# Editing a nanobody against UPF0122 protein GXY50_07440

The target is UPF0122 protein GXY50_07440 from a Syntrophomonadaceae bacterium.

Target sequence: MLEKLDKLVILFDFYGPLLTERQKQVFELHYEADLGLSEVAQQMAITRQGVFDLLKRTEQALERYEEKLMLVHRFQEDRKKIEEAYLILSRPDHNNTDLIAQAADRLAQVLNTDSIPKGVDGNGF

Starting nanobody, numbered sequentially along the chain: QVQLVESGGGLVQAGGSLRLSCAASGATSSLRAVTWFRQAPGKEREFVAAVLLSTGATTYLPSVKGRFTISRDNAKNTVYLQMSSLKPEDTAVYYCGGIVVDDNGDGPGKEYWGQGTQVTVSS

Folding the sequences together gives this model.
Amino acid sequence: MLEKLDKLVILFDFYGPLLTERQKQVFELHYEADLGLSEVAQQMAITRQGVFDLLKRTEQALERYEEKLMLVHRFQEDRKKIEEAYLILSRPDHNNTDLIAQAADRLAQVLNTDSIPKGVDGNGF
Amino acid sequence: QVQLVESGGGLVQAGGSLRLSCAASGATSSLRAVTWFRQAPGKEREFVAAVLLSTGATTYLPSVKGRFTISRDNAKNTVYLQMSSLKPEDTAVYYCGGIVVDDNGDGPGKEYWGQGTQVTVSS
């Protein structure tokens, strides 16, 4: 599925530095350069089965890092809240004060408004 | 083998600040991430924050994001947790953890843990 591929690419963006050089190489050739397993095997001088096994181990390693660190999950949650606020503010009836409050709430959760600097208020911007 | 030692805990009034330290020693070149957890009496251990040492990427428990900041001093092999705007619900024993690379490329290797440092926030 394209959604699974998108998640693997995001995992690699965060956790790629923790992979072995061979794991980085196989991931980049297959998922980023769009090479098939046989093409990757030729470039890495290993068997096609070796490429498949190395990709599987690489994907599993990325998933195990996410299980421990949740960096991708947190990133996706923040992006979701930003998108929801954008959609609310893009509506034809965006002047509704309840909808404005809902959009502000989503953005506050991303920004952690419990930490909004005390010298800033909504009246004096 | 990696050893982790927390320090900097103590008693502070609500609204106050503390800075916790997690000092790493031993085979620290294999250390790839440092995490902070906390555990209040009668509750499960709760993730607080983490940093990837290779990129500096951080993540935080939502209830502490913006109040807590993780930072590091690579020369001292030390990661800090700066805690501000402290609340009574932040009262817990805080632990740092270390994640090393698995030589086989199977993901996170052995995890190492410190002894914990007590943080008490009075109302």

All structures and outcomes described here are computed predictions, not laboratory measurements.

## Mutant 1: G107W

G107, in the nanobody's CDR3 loop, makes a hydrogen bond from its backbone to target Y65. With tryptophan in its place, predicted affinity falls, and the starting design remains the parent.

The mutant has no reliably modelled binding position. Glycine lets a backbone turn tightly and approach a surface closely, and a large indole ring probably interferes with one or both.

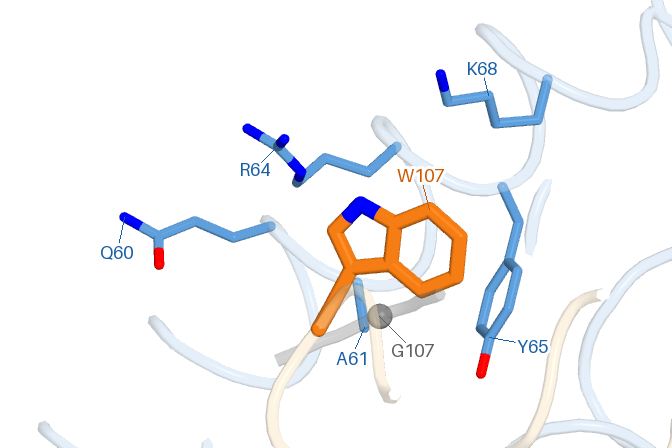
G107W near target Q60, A61, R64, Y65 and K68, with the old side chain in gray, the new one in orange and target residues in blue. Only one of the repeated predictions is pictured each time, with dashes for its possible hydrogen bonds; some don't hold up in repeat predictions, and the text doesn't count them.

## Mutant 2: T59G/G105R

T59 in CDR2 rests against target L71, while the backbone of G105 in CDR3 hydrogen-bonds to target Q23. The two edits leave predicted affinity about the same, so neither is kept.

G59 only grazes target L71 and R74, as R105 does target T20. The nanobody shifts: its R32, F47 and I99 gain contacts with target P17, L69 and Y65 respectively, while CDR3 loses polar links to target R57 and R64. These gains and losses may cancel.

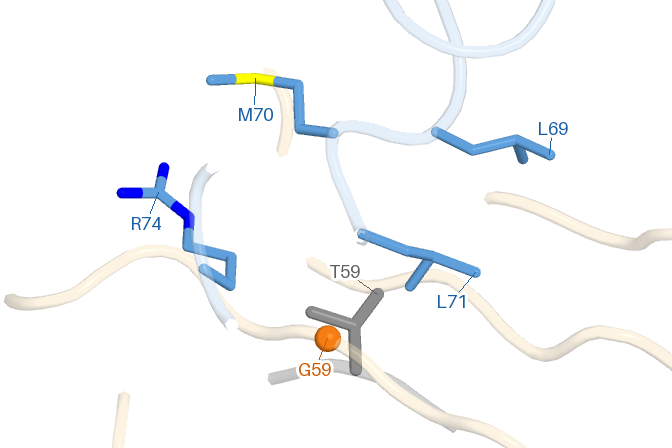
T59G beside target L69, M70, L71 and R74.

## Mutant 3: I99T

I99 in CDR3 lies against target K68. Changing it to threonine makes predicted affinity fall sharply, and the edit is dropped.

No dependable arrangement of the complex emerges. Threonine is branched like isoleucine, but shorter and polar. The likely cost is hydrophobic contact in this area, where the long carbon stem of the target lysine offers a nonpolar surface.

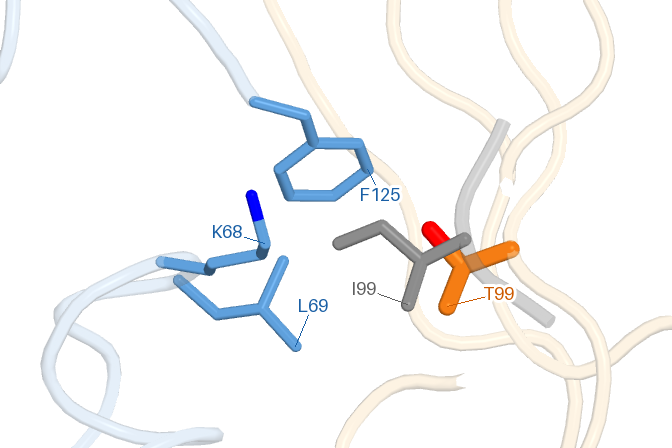
I99T with target K68, L69 and F125.

## Mutant 4: P108G

The ring of P108 in CDR3 sits against target R64, Y65 and K68. When glycine replaces it, predicted affinity rises, and this mutant becomes the parent.

G108 itself only brushes target Q23, A61 and Y65, but the nanobody settles differently. Its T35 hydrogen-bonds to the backbone of target K68, and framework residues F37 and F47 meet target K68 and L69 respectively. In exchange, binder I99 leaves target K68, and CDR3 gives up backbone hydrogen bonds to target R57 and Q23. The rigid proline probably holds the loop in a shape that keeps the framework away from the target.

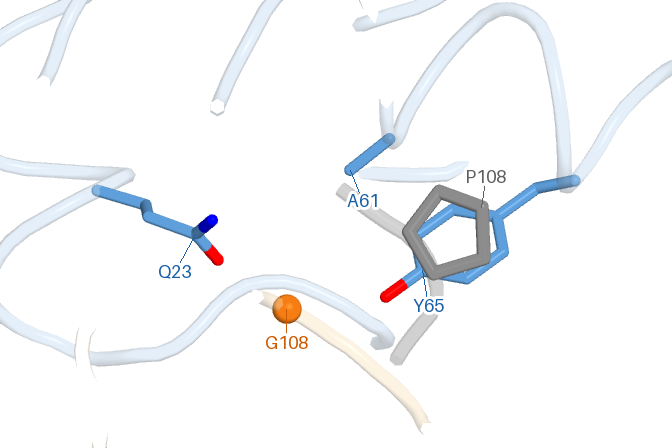
P108G near target Q23, A61 and Y65, with the old binder laid onto the new pose.

## Mutant 5: L52Y

L52 in CDR2 contacts two target leucines, L18 and L71. Tyrosine here brings a large fall in predicted affinity, so the parent keeps its leucine.

The mutant cannot be placed on the target with confidence. A plausible reading is that this hydrophobic patch suits a compact aliphatic side chain and cannot accommodate a long ring ending in a hydroxyl.

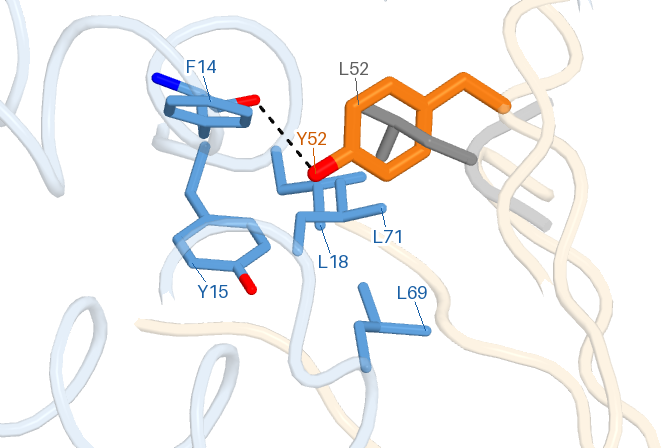
L52Y among target F14, Y15, L18, L69 and L71.

## Mutant 6: G107H

In the current parent, the backbone of G107 in CDR3 hydrogen-bonds to target R64. Predicted affinity falls steeply with histidine, and the parent stands.

H107 makes only marginal contact with target R64 and K68, and the nanobody moves. CDR3 picks up contacts with target Q23, Y65 and K68, but binder T35, F37 and F47 lose those gained in mutant 4. Together with G107W, this suggests that a bulky ring at position 107 disturbs how the loop lies.

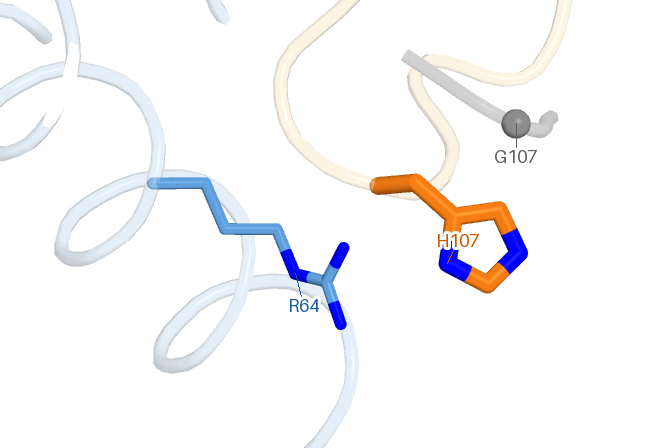
G107H beside target R64, with the old binder superimposed on the new pose.

## Mutant 7: T55S

T55 in CDR2 sits at the edge of the interface, in faint contact with target P17, K118, G119 and V120. On changing it to serine, predicted affinity falls, and the edit is discarded.

S55 has no consistent contact with the target. Such light contacts do not readily explain the loss, though threonine's methyl group may help to shape the loop.

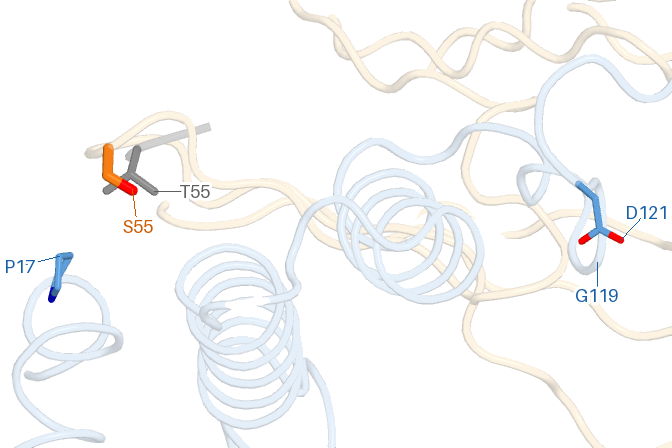
T55S with target P17, G119 and D121.

## Mutant 8: R32I/G56A

R32 in CDR1 leans on target L18, and G56 in CDR2 just reaches target G119. Predicted affinity falls far below the parent's for this pair, and neither edit is carried forward.

The modelled complex is too uncertain to give contacts. A branched isoleucine might distort CDR1, or alanine might strain a turn that needs glycine, but the two effects cannot be separated.

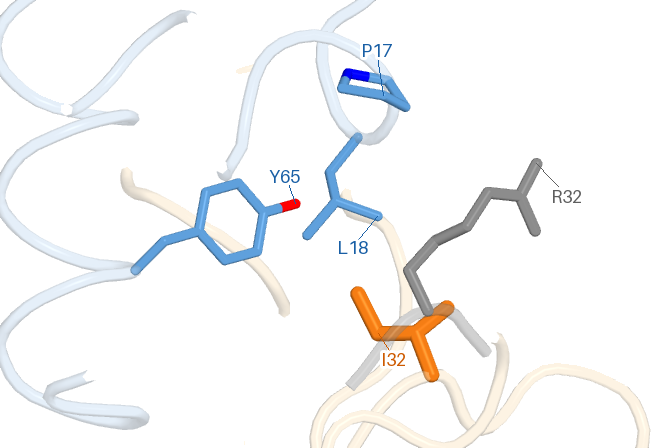
R32I near target P17, L18 and Y65.

## Mutant 9: R32N/T58Q

R32 in CDR1 contacts target L18, and T58 in CDR2 forms a backbone hydrogen bond with target R74. With both replaced by amide side chains, predicted affinity rises. The new parent carries R32N/T58Q/P108G.

Both new residues touch the target only lightly, N32 at target L18 and Q58 at target L71. The added contact is elsewhere, between binder I99 and target L18. Shortening residue 32 may open that leucine to CDR3, although the gain can be credited only to the pair.

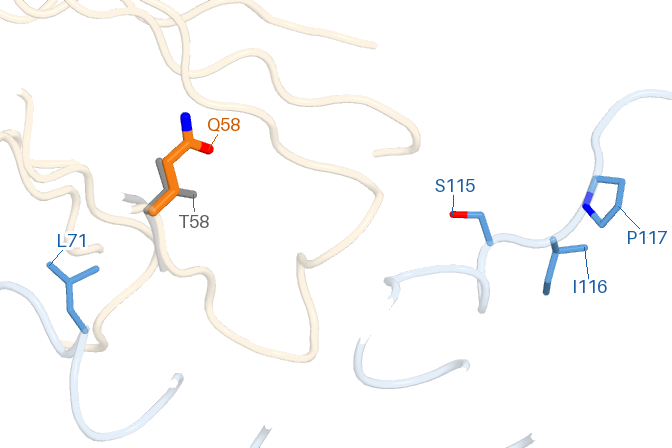
T58Q near target L71, S115, I116 and P117.

## Mutant 10: G108D/E111T

In CDR3, G108 skims target L18, T20, Q23 and Y65, while E111 lies against target R64 and K68 and forms salt bridges with both. Predicted affinity holds roughly level after the two edits, and the parent is retained.

D108 hydrogen-bonds to target Q23 and forms salt bridges with target R57 and R64. T111 still touches target K68 but has no charge to pair with it. Binder N32 replaces A33 against target L18, and binder W113 loses target K68. One acidic residue probably compensates for the other along this basic stretch of the target.

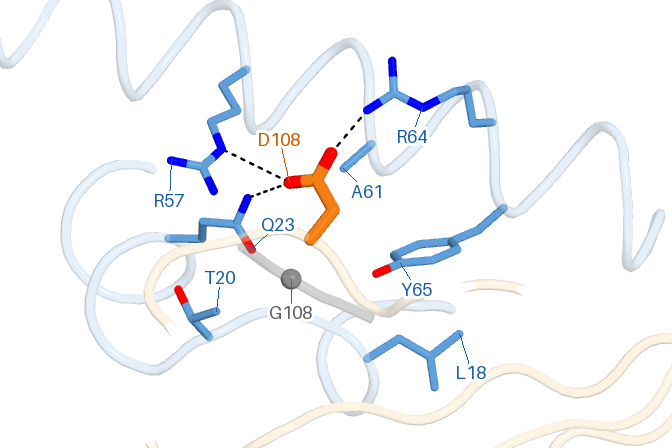
G108D with target L18, T20, Q23, R57, A61, R64 and Y65.

## Mutant 11: A33G

A33 in CDR1 nestles against target L18 and L69. Without its methyl group, predicted affinity falls, so alanine stays.

G33 retains only a trace of contact with target L69. Although binder I99 gains target K68, binder F37, F47 and T59 lose their packing against target K68, L69 and M70 respectively. The methyl appears to fill a small hydrophobic space and help seat the surrounding surface.

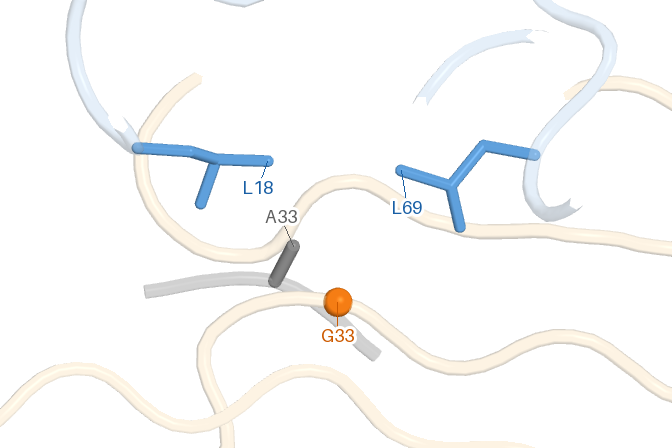
A33G beside target L18 and L69.

## Mutant 12: T59S

T59 in CDR2 lies against target M70, L71 and R74. Serine keeps its hydroxyl and removes its methyl. Predicted affinity rises, and T59S joins the parent.

S59 preserves all three contacts and adds a hydrogen bond to the backbone of target L69. The unbranched side chain is probably freer to turn its hydroxyl toward that backbone. The same substitution lowers predicted affinity at binder position 55, which shows how much its value depends on the surroundings.

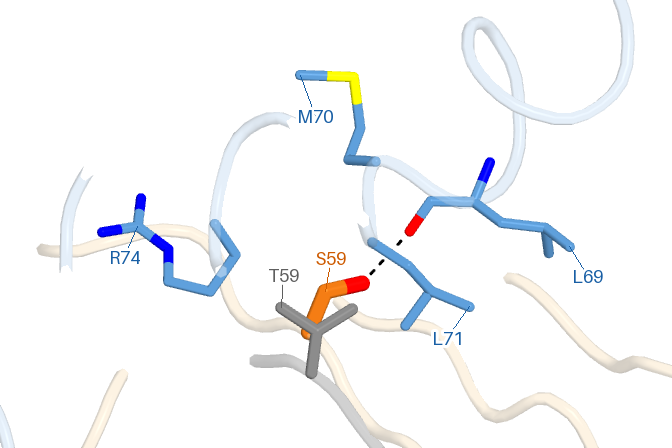
T59S beside target L69, M70, L71 and R74.

## Mutant 13: A57I/G105Y

A57 in CDR2 touches target L71, and G105 in CDR3 has only glancing contact with target T20. Enlarging both makes no clear difference to predicted affinity, and the parent is unchanged.

I57 reaches target F14 as well as L71, while Y105 still only grazes target T20. The backbone of binder G107 gains a hydrogen bond to target R64. Both sites seem to have spare room, but the extra contacts bring no evident benefit.

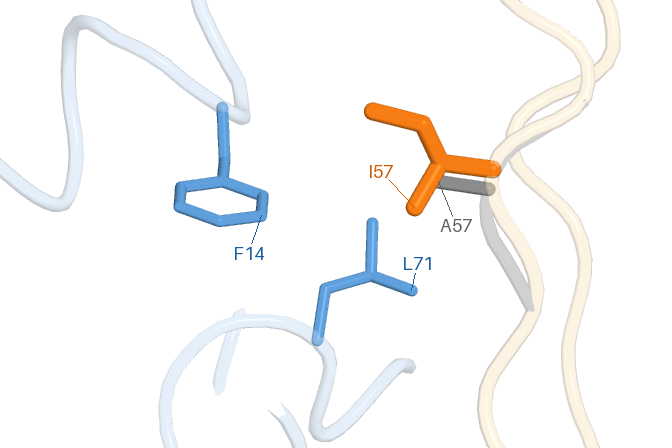
A57I with target F14 and L71.

## Mutant 14: L52I

L52 in CDR2, which bridges target L18 and L71, is changed to its isomer isoleucine. Predicted affinity stays about where it is, and leucine is retained.

I52 keeps both contacts and adds target Y15 and L69, while binder I99 loses target L18. The hydrophobic packing is probably redistributed with little net gain. Set beside L52Y, this points to a preference for a medium-sized aliphatic residue, with some freedom in its branching.

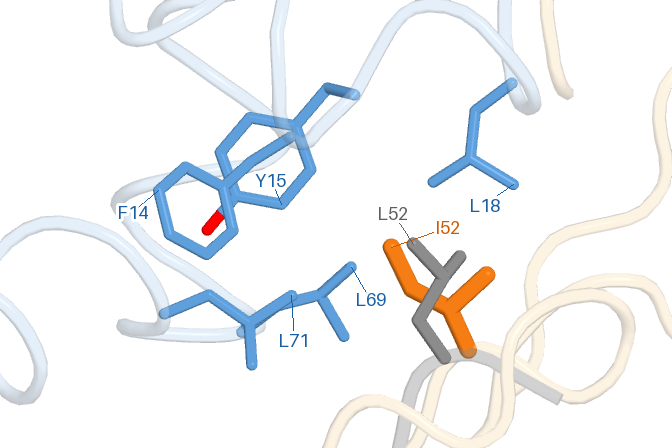
L52I among target F14, Y15, L18, L69 and L71.

## Mutant 15: G105Y

G105 in CDR3, in light contact with target T20, now becomes tyrosine without an accompanying edit. There is no appreciable change in predicted affinity, and the edit is not kept.

Y105 hardly engages target T20. Binder G107 again gains its backbone hydrogen bond to target R64, and binder D103 no longer sits close to the like charge of target E21. Neither change yields a clear advantage, and the ring itself probably stays mostly in solvent.

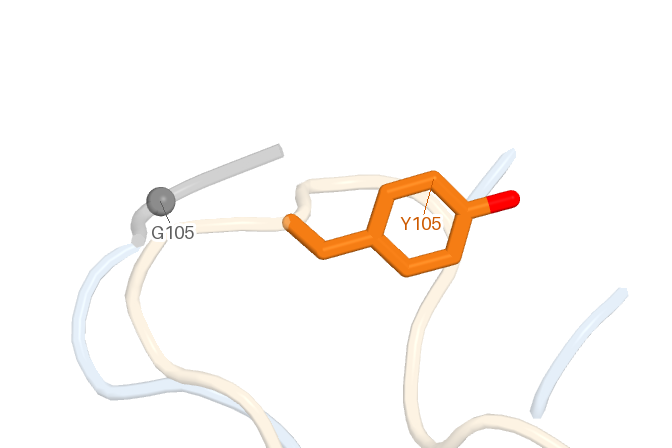
G105Y with the old binder laid onto the new pose and no target residue near enough to be drawn.

## Mutant 16: G108P

G108 in CDR3 lightly touches target L18, T20, Q23 and Y65, and this edit restores the starting proline. Predicted affinity falls sharply, so the parent keeps glycine.

P108 once more presses against target R64, Y65 and K68, and the nanobody shifts. Binder N32, I99 and V101 gain contacts, but binder T35 and F37 lose their hold on target K68. This reversal supports the reading of mutant 4: proline's local packing seems to come at the expense of a better overall fit.

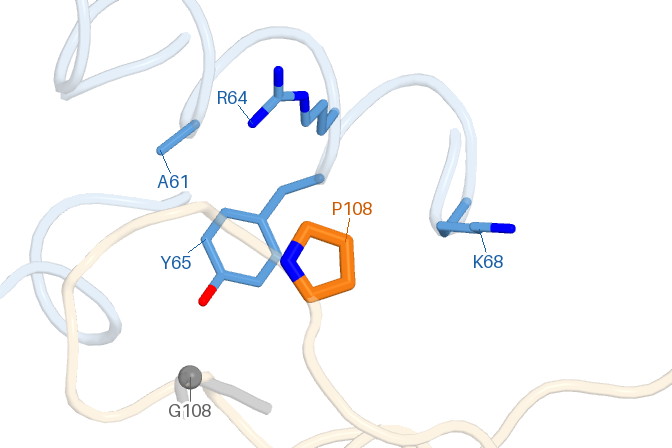
G108P near target A61, R64, Y65 and K68, with the old binder overlaid on the new pose.

## Mutant 17: A57I

A57 in CDR2, which rests on target L71, is changed to isoleucine on its own. Predicted affinity is essentially unchanged, and alanine remains in the parent.

I57 contacts target L71, without the packing against target F14 seen in mutant 13. Alanine apparently supplies most of the useful contact already.

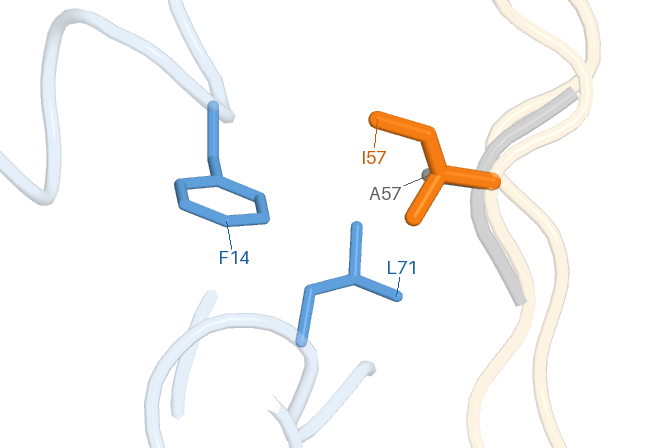
A57I beside target F14 and L71.

## Mutant 18: G108T

Threonine replaces G108 in CDR3, which has only slight contact with target L18, T20, Q23 and Y65. The mutant roughly matches the parent in predicted affinity and is not adopted.

T108 brushes target Q23 and Y65. Binder G107 gains a backbone hydrogen bond to target Q23, and binder I99 loses target L18. Since threonine is tolerated, as is aspartate alongside E111T, the benefit of P108G probably comes from removing proline more than from any special property of glycine.

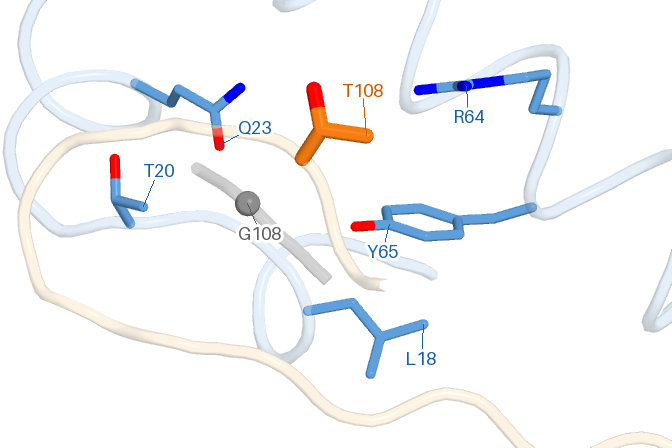
G108T with target L18, T20, Q23, R64 and Y65.

## The final design

The best design is mutant 12, which carries R32N/T58Q/T59S/P108G. Its predicted affinity is far above that of the starting nanobody, and its interface is modelled with confidence.

Final sequence: QVQLVESGGGLVQAGGSLRLSCAASGATSSLNAVTWFRQAPGKEREFVAAVLLSTGAQSYLPSVKGRFTISRDNAKNTVYLQMSSLKPEDTAVYYCGGIVVDDNGDGGGKEYWGQGTQVTVSS

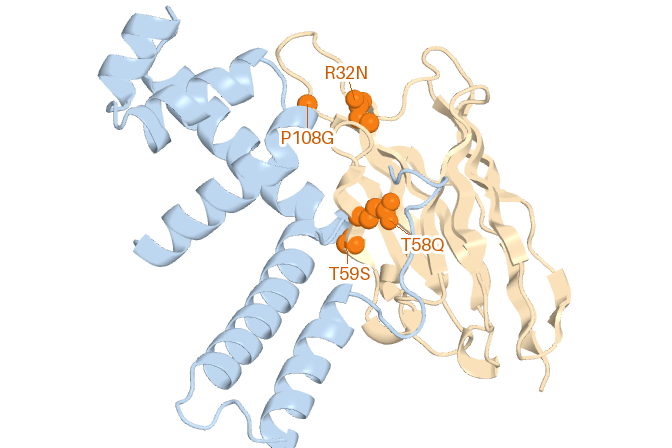
The whole final complex, with the target in pale blue, the binder in pale orange and the side chains that differ from the start as orange spheres.

## What this target wants from a binder

The predictions favor compact nonpolar side chains against target L18, L69 and L71. Binder A33, A50, L52, A57, I99 and V101 cover this patch. Position 33 does better with alanine than glycine, position 52 accepts leucine or isoleucine, and position 99 prefers isoleucine to threonine, at least in the starting design.

Target K68 is a second focus. Binder F37, F47 and W113 surround it with aromatic rings, T35 hydrogen-bonds to its backbone, and E111 pairs with its charge. Of these, only E111 is edited, so the roles of the rest are inferred from the modelled structures. Nearby, serine is favored at binder position 59, where it hydrogen-bonds to the backbone of target L69. Binder Y60 and P62 extend the interface to target R74, and binder K65 forms a salt bridge with target D78.

In the binder's loops, the predictions favor glycine at 107, threonine at 55 and the pair N32 and Q58, with glycine or threonine serving about equally at 108. Extra bulk at 57 or 105 is tolerated without clear gain. They disfavor proline at 108, large rings at 52 or 107, and the combination R32I/G56A.